The starting design was a nanobody (VHH) modelled against a bacterial DUF4878 domain-containing protein, where it lay across a helical face and reached into the neighbouring loops. All structures and outcomes described here were computed, and none was measured by experiment.

Target sequence: MRRWGGLFLLPILFVFFLNACEEEESASPGPPEKHSRVYTLNEKYIIRGVANLLKEKGYADPKVDTEKGTVETDYIPAGNVRTKVVVTVKKLNQREREVTLLITTEKKVKEGWKAIKILEKPQYDKFFDEIEMQTYRELAKGY

Starting nanobody: QVQLQESGGGLVQAGGSLRLSCAASGNIDSSDVFGWYRQAPGKEREFVAAILIHGRGRYADSVKGRFTISRDNAKNTVYLQMNSLKPEDTAVYYCASPSDFYWGQGTQVTVSS

Predicted complex (target, then binder):
């Protein structure tokens, strides 16, 4: 689990992307990309699951907007990098919900912050899997 | 409406095995996911396992490697194979459809030391 030890040892619960500090050395510049997955899970529990999952990852106060179906964080720093997460849940029909991740990662530079790409499809897939698992846990609590 | 009925609970000694069954009836075309949850006396209900329409199981850390969830779509039945049972597994086990919030009545599993 802690494959990236050393001075950038973020507690596992603070590192949505534990490799973020390590990967900043090989990161490329570029705007953040949206990634989506469709679930057949109730949006109320998806939103609760996302908010609680983000809290566990160190985003202490995710802002939930149930009318827009969004969960949005502030930036969280990890070394010279900071990350912000926006999750949008869109009802496609009676059964399907489209969950969209917009994860913005920025590197500290002399004149502020510059967007970089450090996440690939496997990291996004892992986050979508974590959202699914957390939603199952929220359903247990909702009864 | 969907009706869920659990069976297969009972008393078993530690280290033993049980297989739980969950028969689903009624209109289940909106329920692509089934799960098992459990509640021990004095504790909150917790997630145990879920099975996706694509047949992949998901497990709580406390049961991973010991429990296996499976599904027989022809019979609309979900199974939980429980091996290497521990006294800490003692609980009422509920079958559920997480997407539609349907729950069974529960089946008691008691693991003696």
């Amino acid at each position: 689990m802690r494959r990236w030890g050393g001075l950038f040892l973020l507690p596992i619960l603070f590192v949505f992307f534990l490799n973020a500090c390590e990967e900043e050395e090989s990161a490329s510049p570029g705007p953040p990309e949206k990634h989506s997955r469709v679930y057949t899970l109730n949006e109320k529990y998806i939103i609760r699951g996302v908010a609680n999952l983000l809290k566990e990852k160190g985003y202490a106060d995710p802002k939930v907007d149930t009318e827009k179906g969004t969960v949005e964080t502030d930036y969280i720093p990890a070394g010279n990098v900071r990350t912000k997460v926006v999750v949008t849940v869109k009802k496609l029909n009676q059964r399907e919900r489209e969950v969209t991740l917009l994860i913005t990662t920025e590197k500290k530079v002399k004149e502020g912050w510059k967007a970089i790409k450090i996440l690939e499809k496997p990291q996004y897939d892992k986050f979508f899997d974590e959202i699914e698992m957390q939603t199952y846990r929220e359903l247990a609590k909702g009864y | 409406q969907v009706q869920l009925q659990e069976s297969g609970g009972g008393l078993v000694q530690a280290g033993g095995s049980l297989r739980l069954s969950c028969a689903a009836s009624g209109n289940i075309d909106s329920s692509d996911v089934f799960g098992w949850y459990r509640q021990a006396p004095g504790k909150e209900r917790e997630f145990v396992a879920a099975i996706l329409i694509h047949g992949r199981g998901r497990y709580a850390d406390s049961v991973k490697g010991r429990f296996t969830i499976s599904r027989d779509n022809a019979k609309n039945t979900v199974y939980l194979q429980m091996n290497s049972l521990k006294p800490e597994d003692t609980a009422v086990y509920y079958c559920a459809s997480p997407s539609d919030f349907y729950w069974g009545q529960g089946t008691q599993v008691t693991v003696s030391s």

Numbering runs sequentially along each chain and follows no antibody scheme. The binder gathered around the target's helical Y136, with V33 of CDR1, framework F47, and A50 and R58 of CDR2 all resting against it. Framework Y37 hydrogen-bonded to that tyrosine's backbone and touched target A140. Further along the helix, F47 and R58 covered target M133, R58 formed salt bridges with target D129 and E132, and binder L52 lay against E132. In CDR3, P98 met target L139, while F101 sat among target N42, Y45, L139 and Y143. D29 of CDR1 paired with R95 in a target loop.

The first mutant combined V33I in CDR1 with Y59W in CDR2, and the predicted verdict was a loss. V33 had rested on target Y136, whereas Y59 only grazed target M133. The mutant could not be placed reliably on the target, so its new contacts were unknown. Both edits added bulk, which may have crowded the helix, but neither could be blamed individually. The starting design remained the incumbent.

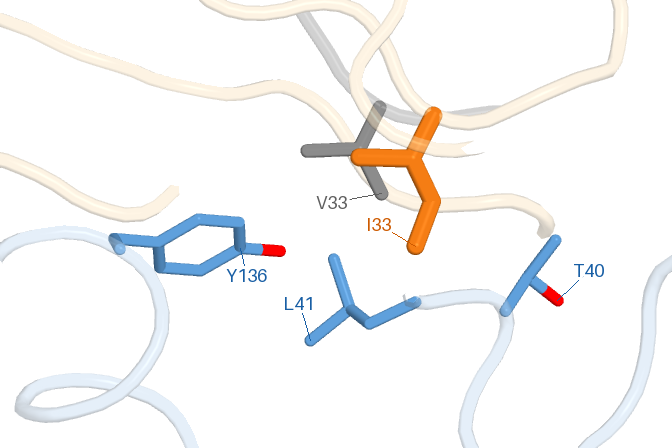
Binder edit V33I near target T40, L41 and Y136, with the old side chain in gray, the new one in orange and target residues in blue. Here and below, any dashes link polar atoms that lie close in one sampled model; the discussion ignores those that don't recur across predictions.

With R58L in CDR2, the binder was predicted to hold the target more loosely. Arginine had laid its long stem across target M133 and Y136 and offered its charged tip to D129 and E132. Leucine is hydrophobic like that stem but has nothing to offer an acid. No dependable pose emerged, so the missing charge pairing was only a plausible cause, and the edit was dropped.

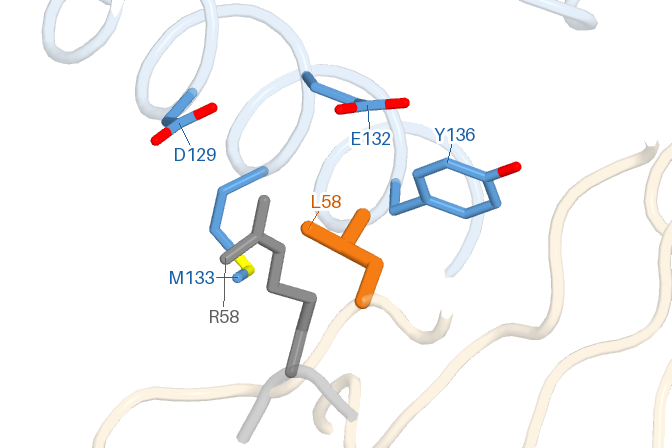
Binder edit R58L with target D129, E132, M133 and Y136.

For P98Y in CDR3, predicted binding was steady. Proline had touched L139 on the target helix, and tyrosine leaned instead on L41 in the adjacent target loop. Binder S31 gained a hydrogen bond to target R95, while V33, L52 and R58 lost their respective contacts with target Y136, E132 and D129. The ring seemed to trade helix contacts for loop contacts without net benefit, and the incumbent stood.

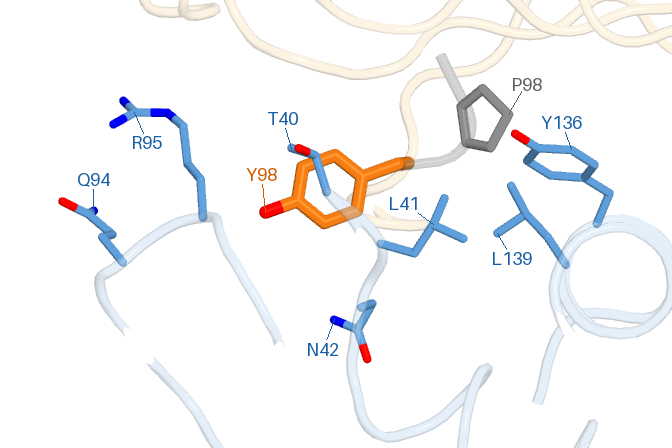
Binder edit P98Y among target residues including L41, R95, Y136 and L139.

V33T in CDR1 and S99A in CDR3 were assessed together, and the computed verdict was a gain. Where valine had leaned on target Y136, threonine hydrogen-bonded with target T40, reaching both its side chain and its backbone. Threonine has nearly the shape of valine, with a hydroxyl in place of one methyl, which suits a position beside a polar loop. S99 had brushed T40, and A99 lay lightly against target T40, L41, N42 and R95. Binder D29 also settled against R95. The new hydrogen bonds were the likeliest explanation, although the edits were not separated. Both were carried into the new incumbent.

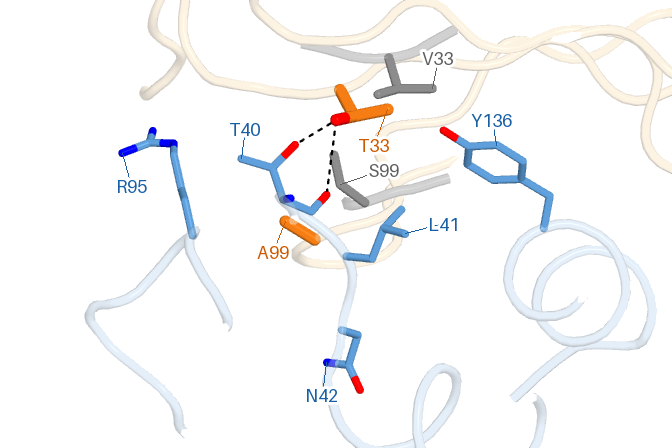
Binder edits V33T and S99A with target T40, L41, N42, R95 and Y136.

Given S31N in CDR1, the binder was expected to bind much like the incumbent. S31 had hydrogen-bonded to target T40 through its own backbone, and asparagine kept only a glancing contact there. Exchanging these small polar residues cost nothing evident, which suggested that the bond was dispensable. Serine stayed.

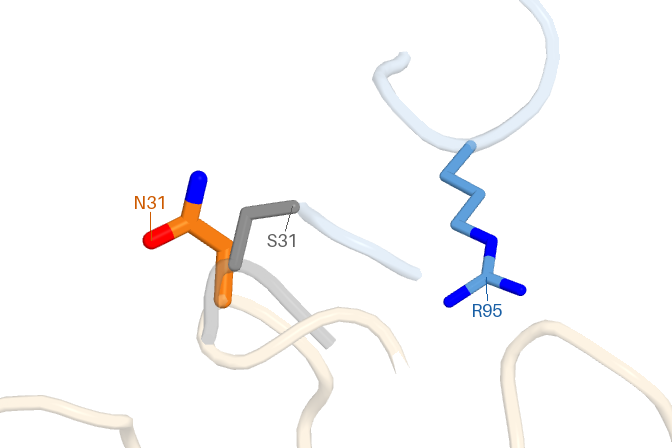
Binder edit S31N with target R95.

For A50F in CDR2 together with P98W in CDR3, predicted binding was far lower. A50 had sat directly against target Y136, and P98 against target L41 and L139. Both were compact residues in occupied space, and the mutant had no trustworthy placement. Crowding by the large rings was a reasonable inference. The earlier tolerance of tyrosine at 98 cast some suspicion on A50F, but tryptophan is larger and the incumbent had since changed. Neither edit was kept.

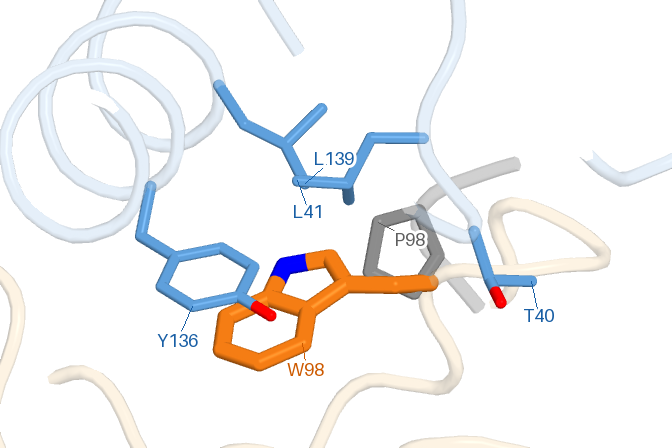
Binder edit P98W with target T40, L41, Y136 and L139.

The pairing of R58K in CDR2 with A99Y in CDR3 came out as a predicted loss. Lysine retained the salt bridge to target E132 and the contacts with M133 and Y136, but no longer paired with D129. At 99, alanine's light contacts gave way to a tyrosine that lay against target R95 and hydrogen-bonded to its backbone. Binder T33 meanwhile lost its backbone hydrogen bond to target T40. The added loop contacts were evidently not enough to make the pair worthwhile, and the incumbent was unchanged.

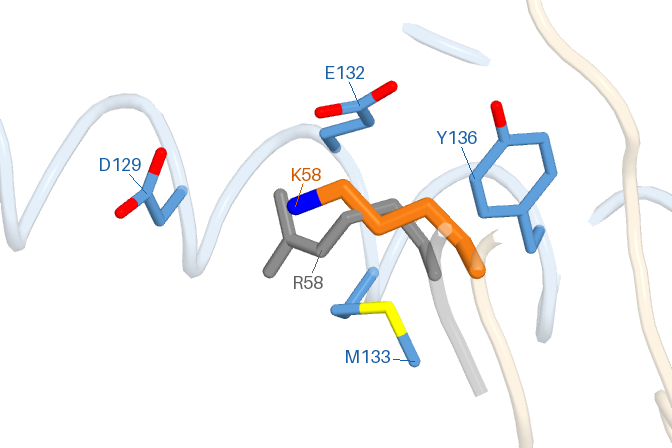
Binder edit R58K beside target D129, E132, M133 and Y136.

With D32Q in CDR1, the binder was modelled as binding about as well as the incumbent. Aspartate had formed a salt bridge with target R95, and neutral glutamine simply rested against it. Binder D29 stopped packing against R95, and the T33 backbone bond to target T40 disappeared. The charge at 32 therefore looked optional, perhaps because water competes for such pairs on a loop. The edit was not adopted.

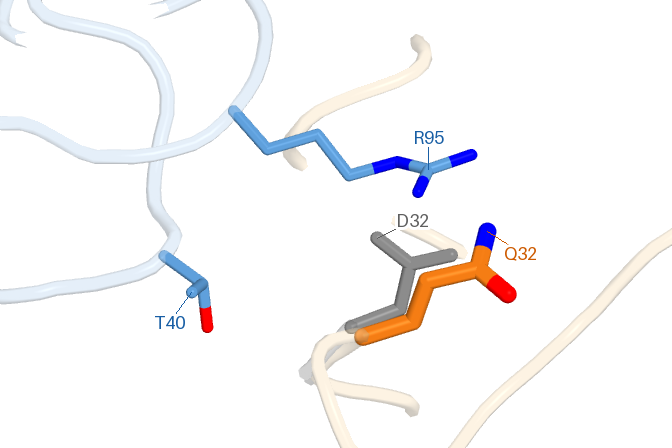
Binder edit D32Q with target T40 and R95.

For R56Y and Y59I, both in CDR2, computed binding was lower. Position 56 had no consistent contact with the target before or after, and isoleucine at 59 skimmed target M133 just as tyrosine had. The T33 backbone bond to target T40 was lost, but that had happened with D32Q at no apparent cost. The contacts did not explain this result, and both edits were discarded.

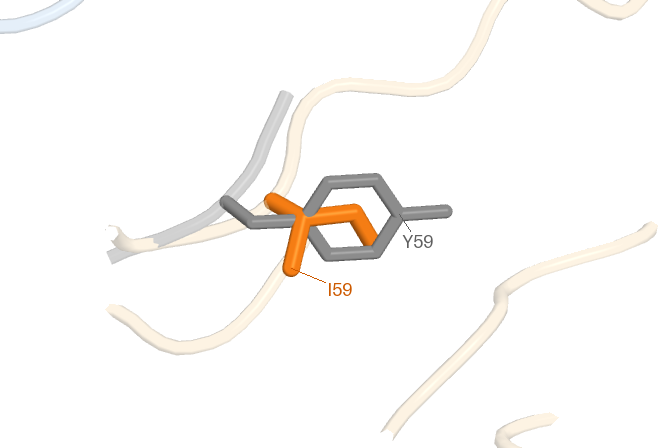
Binder edit Y59I, with no target residue near enough to be drawn.

R58K was then assessed alone, and the predicted verdict was a loss. The incumbent's arginine bridged to target D129 and E132 while lying along E132, M133 and Y136, and this lysine mutant yielded no reliable pose. Positive charge alone thus appeared insufficient. Arginine's flat guanidinium group reaches further, offers more hydrogen bonds and packs well near aromatic rings, any of which might have mattered. The result also meant that A99Y need not have caused the earlier loss. R58 was retained.

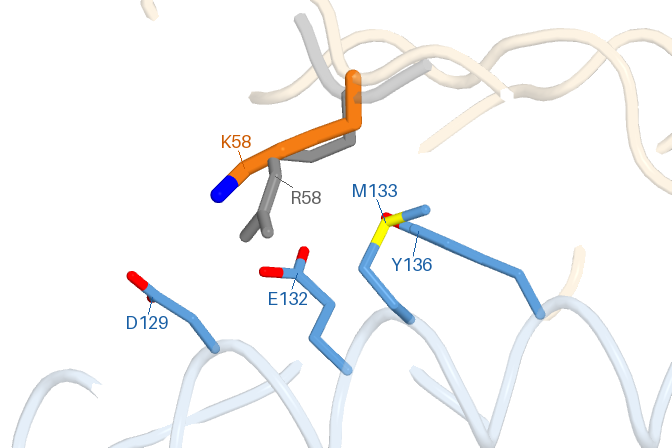
Binder edit R58K with target D129, E132, M133 and Y136.

Carrying R58P in CDR2 and F101S in CDR3, the binder was predicted to bind more loosely. Proline still touched target M133 and Y136 but gave up the salt bridges. Phenylalanine had pressed against target Y45 and L139, whereas serine only skirted those residues and N42. Binder W103 picked up a contact with L139, and T33 lost its backbone bond to target T40. Lost charge pairing and lost hydrophobic packing could each have contributed, and neither edit went forward.

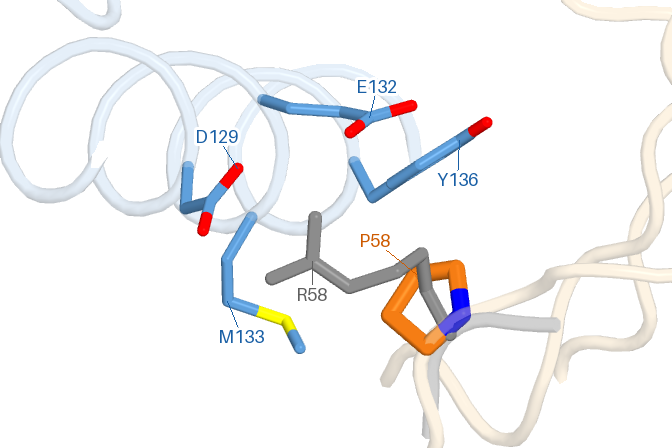
Binder edit R58P with target D129, E132, M133 and Y136.

For A99Q with D100M, both in CDR3, expected binding held steady. Glutamine made the same faint contacts as alanine with target T40, L41, N42 and R95. D100 had only brushed target Q94, and methionine found no lasting partner. The T33 backbone bond to T40 was again absent. Neither longer side chain appeared to find anything useful to grip, so the incumbent stayed.

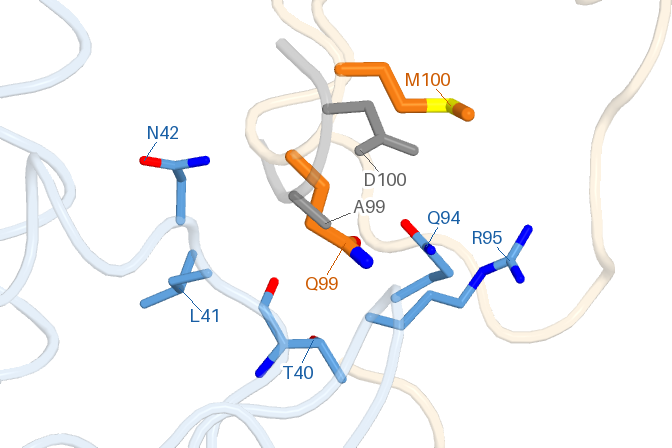
Binder edits A99Q and D100M with target T40, L41, N42, Q94 and R95.

On T33Y in CDR1, the computed verdict was a loss. Tyrosine spread over target T40, L41 and Y136, but made none of threonine's hydrogen bonds to T40. Its hydroxyl sits at the far end of a ring, probably too distant from the backbone to serve the same purpose. Together with the earlier move away from valine, this suggested that short-range hydrogen bonding was worth more here than broader packing. Threonine was kept.

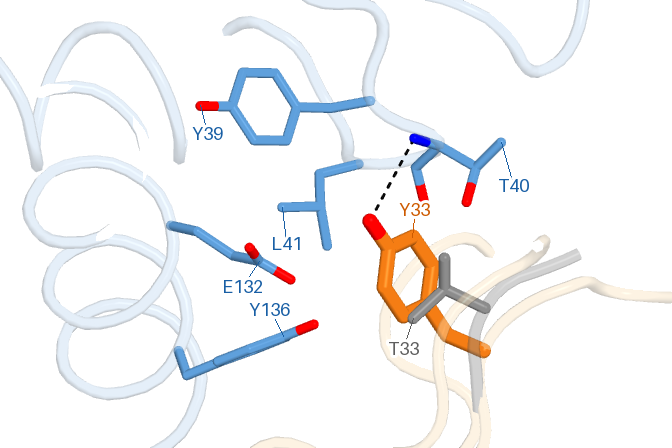
Binder edit T33Y with target Y39, T40, L41, E132 and Y136.

With D32E in CDR1, the binder was predicted to bind about as tightly as the incumbent. The longer acid preserved the salt bridge to target R95, and binder D100 formed one with the same arginine. Since neither this extra pairing nor the removal of charge in D32Q had shifted the outcome, R95 seemed to offer little further reward. The incumbent kept D32.

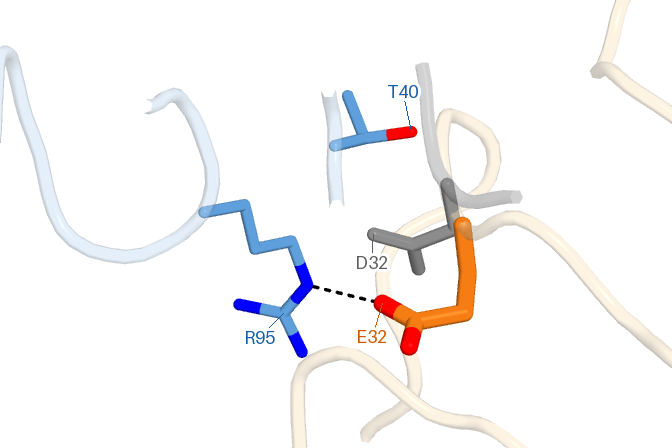
Binder edit D32E with target T40 and R95.

For F101V in CDR3, predicted binding was far higher. In the incumbent, phenylalanine lay against target Y45 and L139, and valine kept those contacts while adding N42. A compact, branched hydrophobe may have fitted this junction of loop and helices more snugly than a ring, while supplying the nonpolar surface that serine lacked. The small change in contacts did not fully account for so large an effect, especially as F101 had reached N42 in the starting design. This mutant became the incumbent.

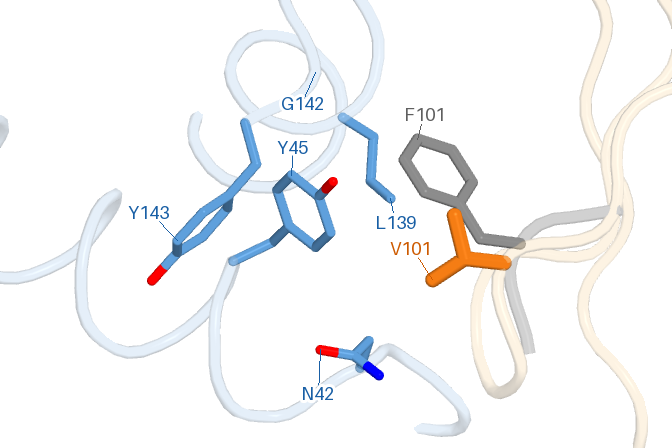
Binder edit F101V with target N42, Y45, L139, G142 and Y143.

P98L in CDR3 was assessed next, and the predicted verdict was a gain. Leucine preserved proline's packing against target L41 and L139, along with the backbone-to-backbone hydrogen bond to N42, and extended to Y136. Binder T33 packed against target T40 and L41 and gained a hydrogen bond to the T40 backbone. Target R95 lost its salt bridge with binder D32 and its hydrogen bond to the backbone of binder N27. Leucine plausibly filled the space between loop and helix, touching both where tyrosine, on an earlier incumbent, had packed only on the loop. The edit was carried forward.

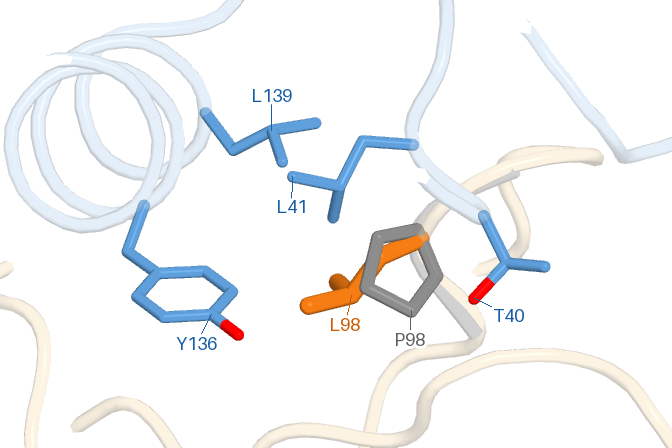
Binder edit P98L with target T40, L41, Y136 and L139.

With Y59F in CDR2, the binder was expected to hold the target much as the incumbent did. Either ring made only marginal contact with target M133, so the tyrosine hydroxyl seemed to contribute little. Binder I53 gained a contact with target T40 without changing the outcome, and the edit was left out.

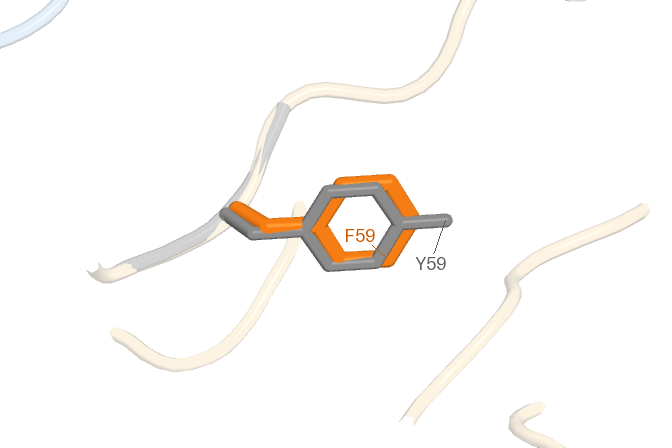
Binder edit Y59F, with no target residue close enough to be shown.

The best design overall carried V33T, P98L, S99A and F101V. It was predicted to bind far better than the start, and its interface was modelled with confidence.

Final nanobody: QVQLQESGGGLVQAGGSLRLSCAASGNIDSSDTFGWYRQAPGKEREFVAAILIHGRGRYADSVKGRFTISRDNAKNTVYLQMNSLKPEDTAVYYCASLADVYWGQGTQVTVSS

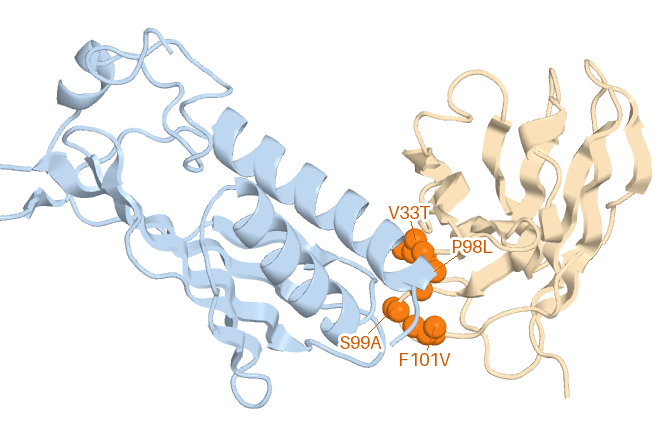
The whole final complex, with the target in pale blue, the binder in pale orange and the side chains that differ from the start as orange spheres.

Taken together, the predictions favored a binder that covered the target helix around M133, Y136 and L139 while also gripping the target loop from T40 to N42. On the helix, they favored arginine at binder position 58, packed against M133 and Y136 and paired with E132. Its bridge to target D129 seemed less important and was absent from the final model. Binder Y37, F47 and the small A50 surrounded Y136, and framework R45 hydrogen-bonded to the backbone of target A140, although Y37, F47 and R45 were never varied. Toward the loop, the preferred binder residues were a short, hydrogen-bonding threonine at 33, a leucine at 98 spanning target L41, Y136 and L139, and a compact valine at 101 against target N42, Y45 and L139. Alanine sufficed at 99.

Binder acids D29, D32 and D100 lay around target R95, but adjusting the charge there brought no predicted benefit, and neither did conservative edits at 31 and 59. The predictions argued against replacing R58, even with lysine, and against bulk at 33. Less certainly, because those edits came in pairs, they also disfavored phenylalanine at 50 with tryptophan at 98, tyrosine at 56 with isoleucine at 59, and a small polar side chain at 101.